Interviewer: The target is the Hpt protein from Halorhodospira: MSDRPVIDLEELLDNIGRDEQLADMLLERIQQDLPVRLATLRDALDRGDPEAAHQVSHPIKGALASVRAVEARECARNLDDAARTGDLATARACLPGLEQAAERLEAAIKARRARTS

The starting nanobody, numbered sequentially like the target, is: EVQLVESGGGLVQPGGSLTLSCAASGSTLRPYAMAWYRQAPGKKRELVAGITGPSVIKYMDSVKGRFTISRDNAKNSVYLQMNSLRAEDTAVYYCAALYYYDGNFYYYWGQGTLVTVSS

The two are predicted to dock like this:
């Protein structure tokens, strides 16, 4: 069982000059964007189109890295690597883990907003 | 090299309006976020308004309802429409752009444009 945080908030803050309002804006962007991007990714994988899947998963990986979403970033990286090389079976196998990590990320963002609103 | 070019500052009477503009150039990447900050004499620089993603917008409390931030992604530009200006809005306004690539954020600032609200 991992004790790593869902969001490495200290690393995020250090990377952006410890601007908490900017951090909240970046996290809110992920909260709004990620569900739509995951649905697009699921559709690409359902169609068996690894290039389309890569075109979606690569930006997802970057966005998750930018907000230091540790678990979700690792899941997205694994899926993106598989999609990039055309390994559809592995990419499909990674999707449930990425979706579960995204749900945990959503919960963490909501908890932070309730505390800082 | 990324450069931010601000325009639109000046002297205005209380109750007046100004539109600030800022364009980012020197990179093929689109900024991850763009924002306006301001710094009045003797005060810390503070976030006035910011925009990231399709609809994520934030304003400081004292400008809500008076200021509107908007973005033109094709031009990598951000605008701040300032209405119902007050003397307390007098400050140097700075445009900022946040880029993300290769695992790091890159934060760029404009030179600032002075807004003076005075009778």
């Amino acid at each position: 069982m991992s004790d790593r945080p869902v969001i490495d908030l200290e690393e995020l803050l250090d990377n952006i000059g410890r601007d908490e309002q900017l951090a909240d804006m970046l996290l809110e962007r992920i909260q709004q964007d990620l569900p739509v991007r995951l649905a697009t990714l699921r559709d690409a994988l359902d169609r068996g189109d690894p290039e389309a899947a890569h075109q979606v998963s690569h930006p997802i990986k970057g966005a998750l890295a930018s907000v230091r979403a540790v678990e979700a970033r690792e899941c997205a990286r694994n899926l993106d690597d598989a999609a990039r090389t055309g390994d559809l079976a592995t990419a499909r196998a990674c999707l449930p883990g990425l979706e579960q990590a995204a749900e945990r990320l959503e919960a963490a963002i909501k908890a932070r907003r309730a505390r800082t609103s | 090299e990324v450069q931010l070019v601000e325009s639109g500052g000046g002297l205005v009477q209380p109750g007046g309006s100004l539109t600030l503009s800022c364009a980012a150039s020197g990179s093929t990447l689109r900024p991850y976020a763009m924002a306006w900050y301001r710094q009045a004499p003797g005060k810390k620089r503070e976030l006035v308004a910011g925009i990231t993603g399709p609809s994520v917008i934030k304003y400081m409390d004292s400008v809500k309802g008076r200021f509107t931030i908007s973005r033109d992604n094709a031009k990598n530009s951000v605008y701040l429409q300032m209405n119902s200006l007050r003397a307390e809005d007098t400050a140097v306004y700075y445009c900022a752009a946040l880029y993300y690539y290769d695992g790091n954020f890159y934060y760029y600032w404009g030179q600032g444009t002075l807004v003076t609200v005075s009778s």

Designer: The structures and binding outcomes here are all predictions, with no measurements behind them.

Interviewer: What does T52->I/G53->T do in the binder's CDR2?

Designer: Predicted binding is stronger, and this becomes the current lead. I52 gives up threonine's hydrogen bond to target R29 but packs against target L26 as well as M25 and R29. T53 rests against R29, which glycine only grazed. Elsewhere, binder Y32 loses its hydrogen bonds and binder L98 leaves L26. Added packing may outweigh those losses, but neither mutation can be credited alone.

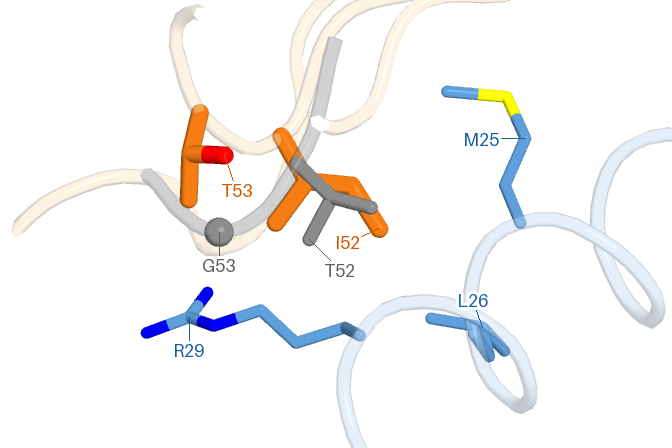
T52->I/G53->T beside target M25, L26 and R29, with old side chains gray, new ones orange and target residues blue. Only one of the repeated predictions is pictured each time, with dashes for its possible hydrogen bonds; the text follows the consensus of the predictions, so the two can differ.

Interviewer: What about F105->L in CDR3?

Designer: It ranks far lower. F105 lay against target N15, I16, L26 and S66, with a backbone hydrogen bond to N15. The leucine design has no reliable pose, suggesting that this patch needs a larger side chain.

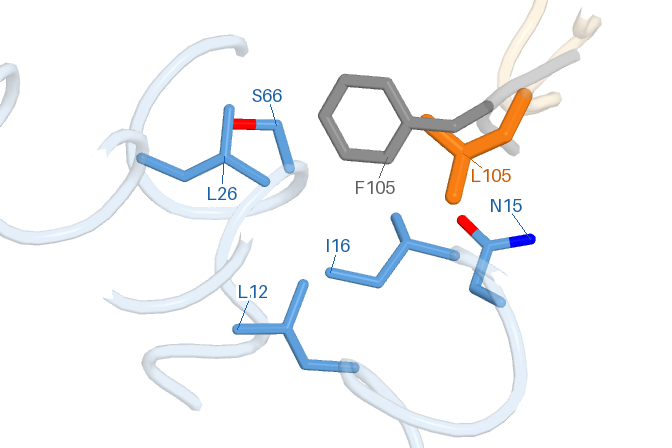
F105->L overlaid on the earlier pose, near target N15, I16, L26 and S66.

Interviewer: And Y100->S/F105->S, both in CDR3?

Designer: The modelled interaction gets much weaker, and no convincing arrangement emerges. The binder loses both the ring that touched target S66 and the one spanning target I16 and L26. Small, polar serines probably cannot replace that packing.

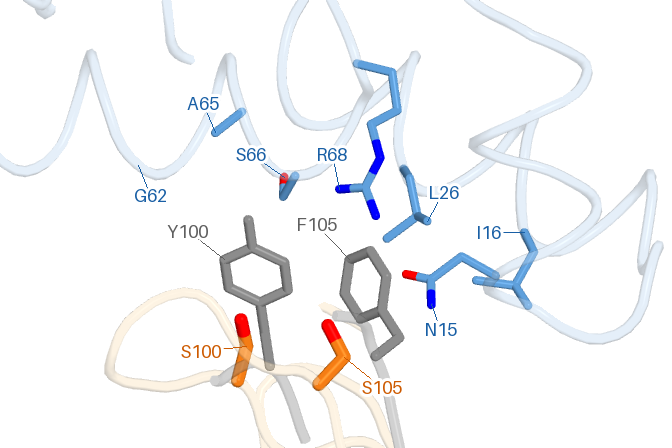
Y100->S/F105->S overlaid on the earlier pose, near target I16, L26, A65 and S66.

Interviewer: How does F105->W fare?

Designer: It is expected to be a stronger binder and becomes the current lead. Tryptophan keeps phenylalanine's contacts and adds a hydrogen bond to the backbone of target S66. Its broader ring plausibly fills the patch better.

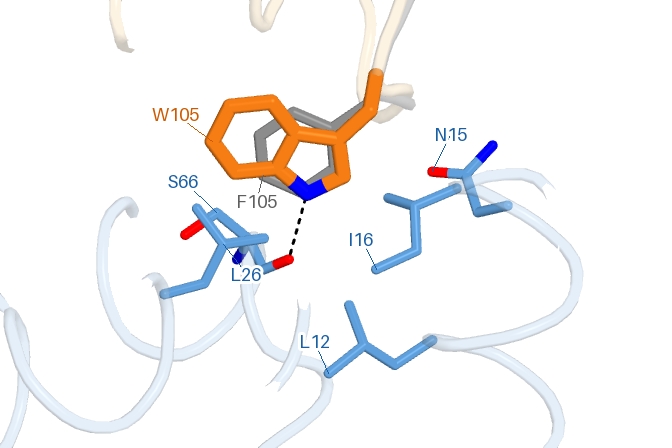
F105->W among target L12, N15, I16, L26 and S66.

Interviewer: What happens with G103->W, nearby in CDR3?

Designer: Predicted binding is weaker. The backbone hydrogen bond to target R68 survives, and the ring adds packing against target A65, so the contacts do not explain the drop. The loop may depend on glycine's flexibility.

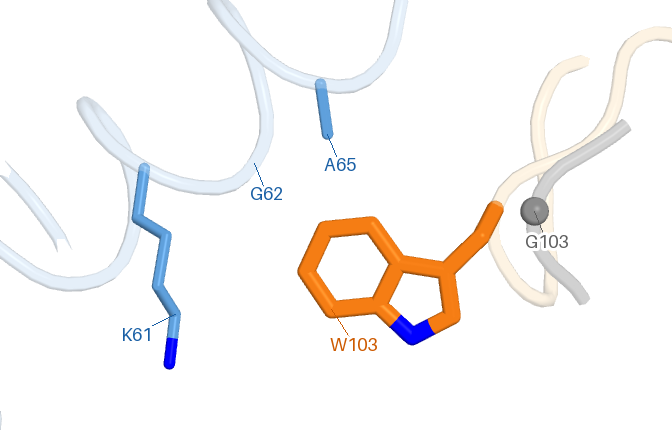
G103->W beside target K61, G62 and A65.

Interviewer: And G50->P/T53->A in CDR2?

Designer: That design ranks much lower and cannot be placed reliably. G50 only brushed target M25, while T53 leaned on target R29. Proline could distort the backbone and alanine could lose packing, but their effects are not separated.

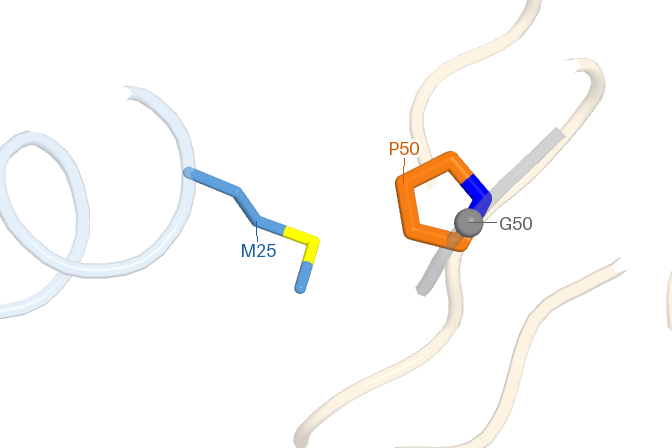
G50->P beside target M25.

Interviewer: What comes of S55->D/W105->Y, spanning CDR2 and CDR3?

Designer: Predicted binding is far weaker. D55 keeps the backbone hydrogen bond to target Q32 but loses serine's side-chain bond. Tyrosine retains all of tryptophan's contacts, even the bond to the backbone of target S66. These small differences hardly account for so large a fall.

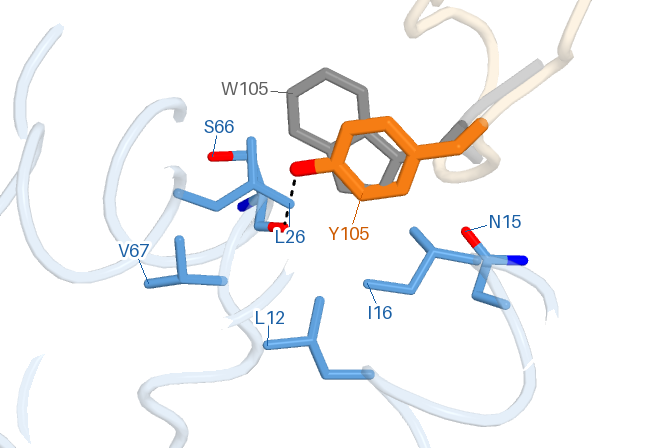
W105->Y among target N15, I16, L26, S66 and V67.

Interviewer: How about K58->R in CDR2?

Designer: The ranking is essentially unchanged, so the current lead keeps lysine. Arginine stays against target M25 and trades packing with target Q21 for a salt bridge to E28, apparently an even exchange.

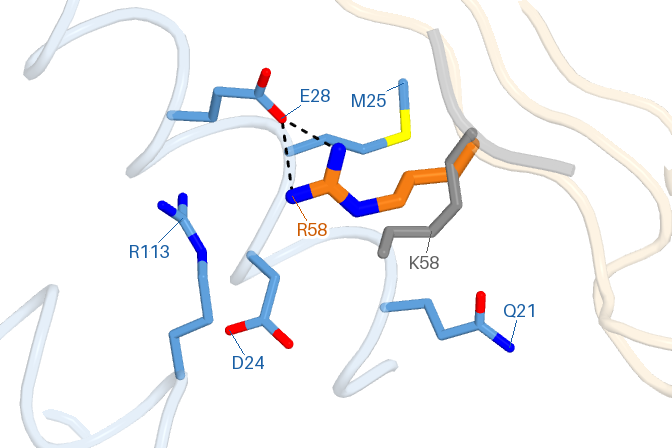
K58->R near target Q21, M25 and E28.

Interviewer: And S55->E?

Designer: The modelled interaction gets weaker. Serine bonded to target Q32 through both backbone and side chain, whereas glutamate only skims Q32 and E28. A long acidic side chain may sit poorly near the acidic E28.

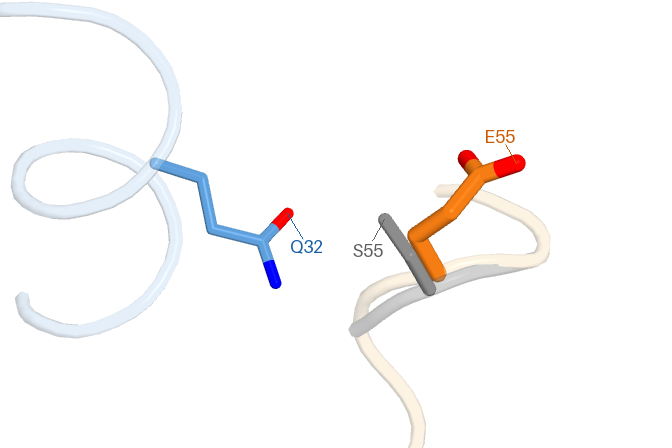
S55->E beside target Q32.

Interviewer: What does V56->Y/Y107->F do across CDR2 and CDR3?

Designer: It is expected to be a much weaker binder. Valine lay against target M25, E28 and R29; tyrosine keeps R29, reaches Q32 and hydrogen-bonds to D33. F107 keeps target L22 but loses tyrosine's contacts with I16 and D19. Binder I52 and T53 also lose packing, so the bulkier Y56 may displace CDR2, though either mutation could be responsible.

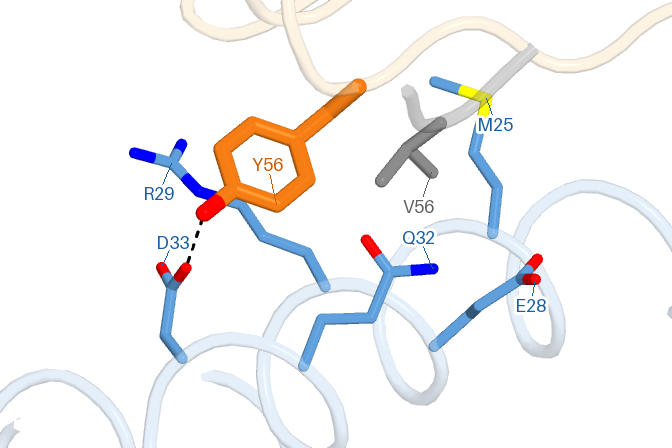
V56->Y among target M25, E28, R29, Q32 and D33.

Interviewer: What about I52->D?

Designer: It ranks far lower, with no dependable pose. Isoleucine nestled against target M25, L26 and R29. Burying a charge on that largely nonpolar surface is probably costly, even with an arginine nearby.

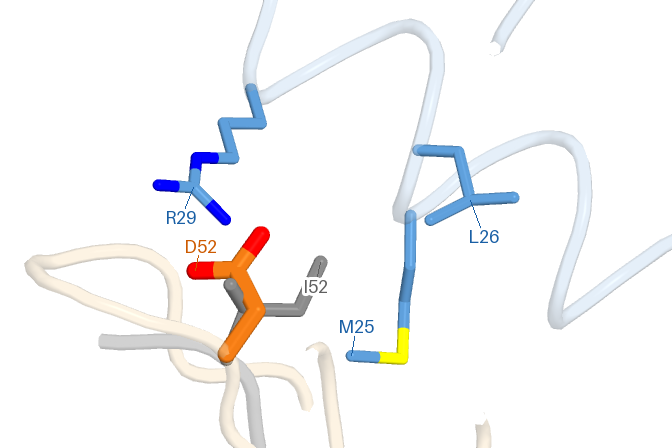
I52->D beside target M25, L26 and R29.

Interviewer: And Y100->L/N104->D in CDR3?

Designer: Predicted binding is weaker. Leucine still meets target S66, while D104 exchanges asparagine's hydrogen bond and packing with target N15 for a salt bridge to R68. Some CDR2 contacts also disappear. The new charge pair may not repay those losses.

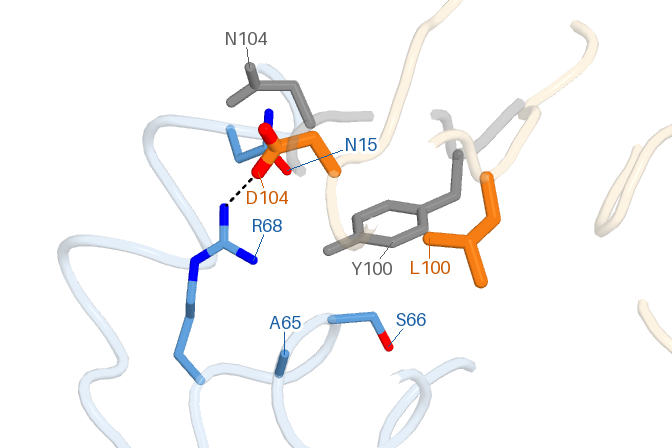
Y100->L/N104->D near target N15, A65, S66 and R68.

Interviewer: How does G50->L/T53->Q compare?

Designer: The modelled interaction gets far weaker. Leucine reaches target L22 and M25, and Q53 replaces packing against target R29 with a backbone hydrogen bond. But binder I52 loses M25 and L26, and binder Y32 also loses L26, as though the added bulk pushes them away.

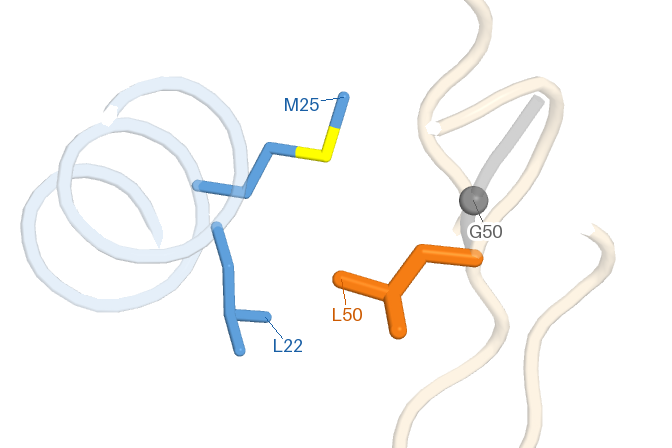
G50->L beside target L22 and M25.

Interviewer: And G50->I alone?

Designer: It ranks much lower. Isoleucine presses against target M25, but binder I52 loses target L26 and R29, and binder T53 loses R29. This single mutation suggests that glycine leaves the room CDR2 needs to settle against the helix.

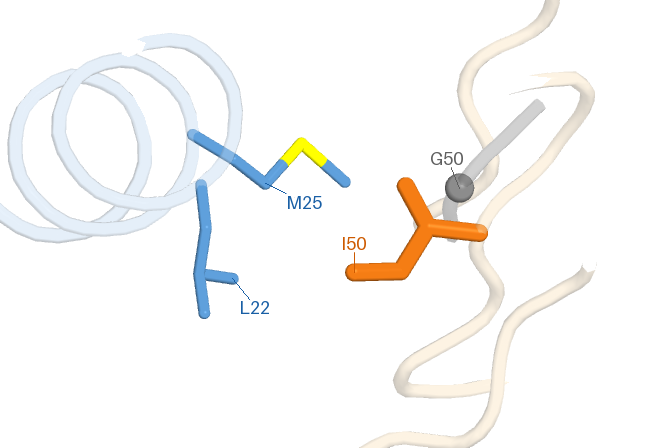
G50->I beside target L22 and M25.

Interviewer: What happens with S55->D/Y107->L?

Designer: Predicted binding is stronger, making this the current lead. D55 loses serine's hydrogen bonds to target Q32, and L107 makes no lasting contact where tyrosine engaged target I16, D19 and L22. Binder L98 regains target L26, but the contacts do not really explain the improvement. Since aspartate is tolerated here, W105->Y becomes the likelier cause of the earlier fall with S55->D/W105->Y.

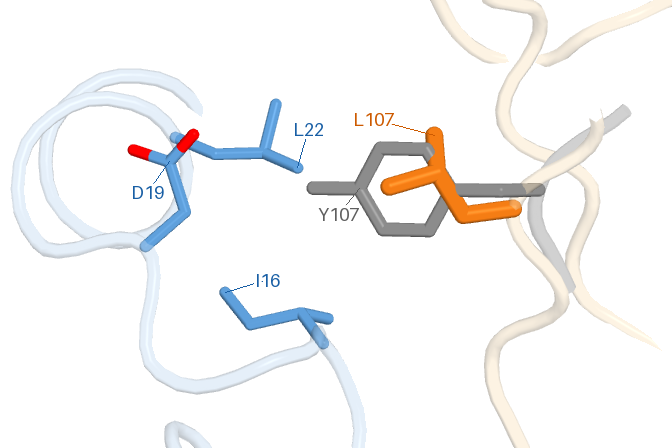
Y107->L near target I16, D19 and L22.

Interviewer: What about K58->H?

Designer: It ranks about level and is not carried forward. Histidine lies against target Q21 and M25 just as lysine does, suggesting that packing matters more here than a full positive charge.

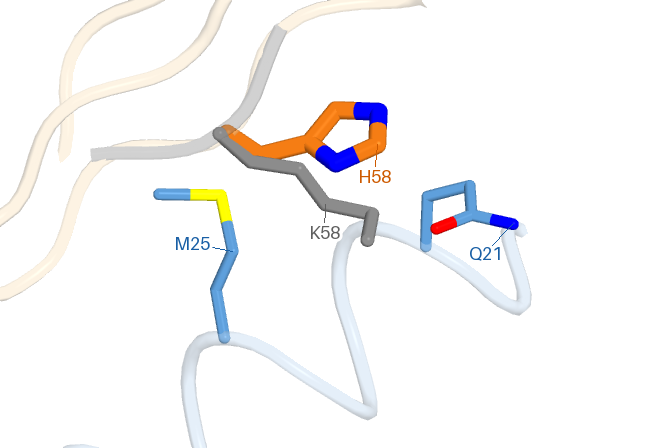
K58->H beside target Q21 and M25.

Interviewer: And T53->I?

Designer: This is expected to be a far weaker binder. Threonine's packing against target R29 dwindles to a glancing touch, although binder D55 gains a salt bridge to that arginine. The site may suit threonine's smaller, partly polar side chain.

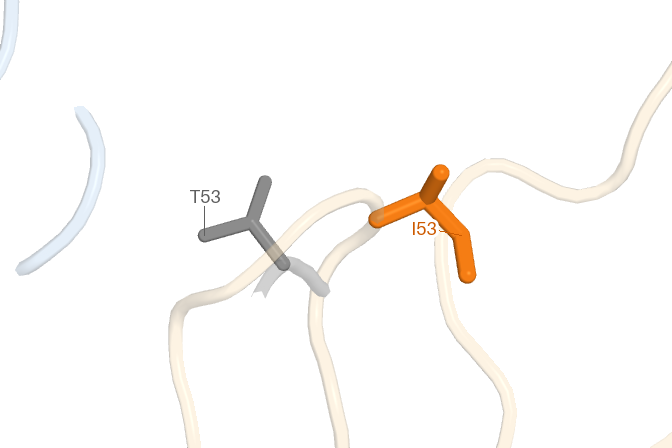
T53->I with the old binder overlaid on the new pose, and no target residue near enough to draw.

Interviewer: How does I51->M/V56->H fare in CDR2?

Designer: Predicted binding is about the same, so the current lead stands. Position 51 still only grazes target M25. H56 keeps target R29, leaves E28 and reaches Q32 and D33, hydrogen-bonding to the latter. Elsewhere, gains such as binder K58's salt bridge to target E28 may offset losses such as binder I52's contact with target L26.

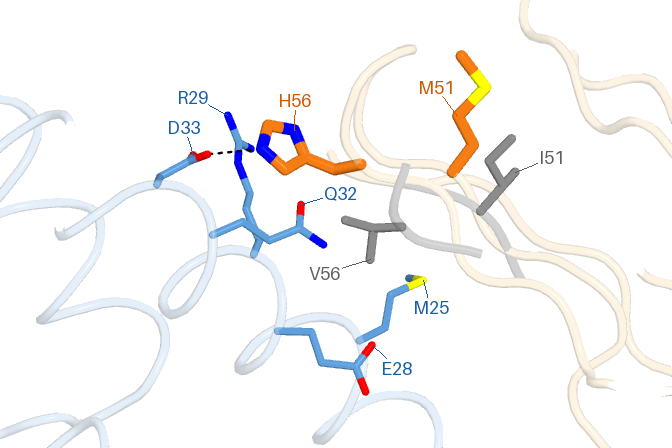
I51->M/V56->H near target M25, E28, R29, Q32 and D33.

Interviewer: Which design ranks highest overall?

Designer: The one carrying T52->I/G53->T/S55->D/F105->W/Y107->L ranks far higher than the start and has a confidently predicted interface: EVQLVESGGGLVQPGGSLTLSCAASGSTLRPYAMAWYRQAPGKKRELVAGIITPDVIKYMDSVKGRFTISRDNAKNSVYLQMNSLRAEDTAVYYCAALYYYDGNWYLYWGQGTLVTVSS

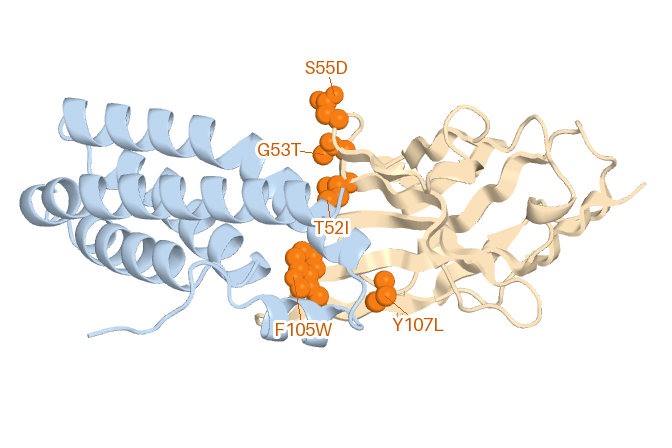
The final complex, with the target pale blue, the binder pale orange and side chains that differ from the start as orange spheres.

Interviewer: What does this target want from a binder?

Designer: The predictions favor two anchors. In CDR2, nonpolar I52 and compact T53 sit against the target helix bearing M25, L26 and R29, supported by binder V56 and a fairly tolerant position 58. In CDR3, a large aromatic at 105, preferably tryptophan, covers target N15, I16, L26 and S66. Nearby, binder Y100 meets S66 and binder N104 hydrogen-bonds to N15.

They also favor keeping glycine at binder positions 50 and 103, and disfavor aspartate at 52, isoleucine at 53, glutamate at 55 and leucine at 105. Binder D55 and L107 are supported only as a pair. An added contact or salt bridge is no guarantee of stronger predicted binding, especially when existing packing is lost.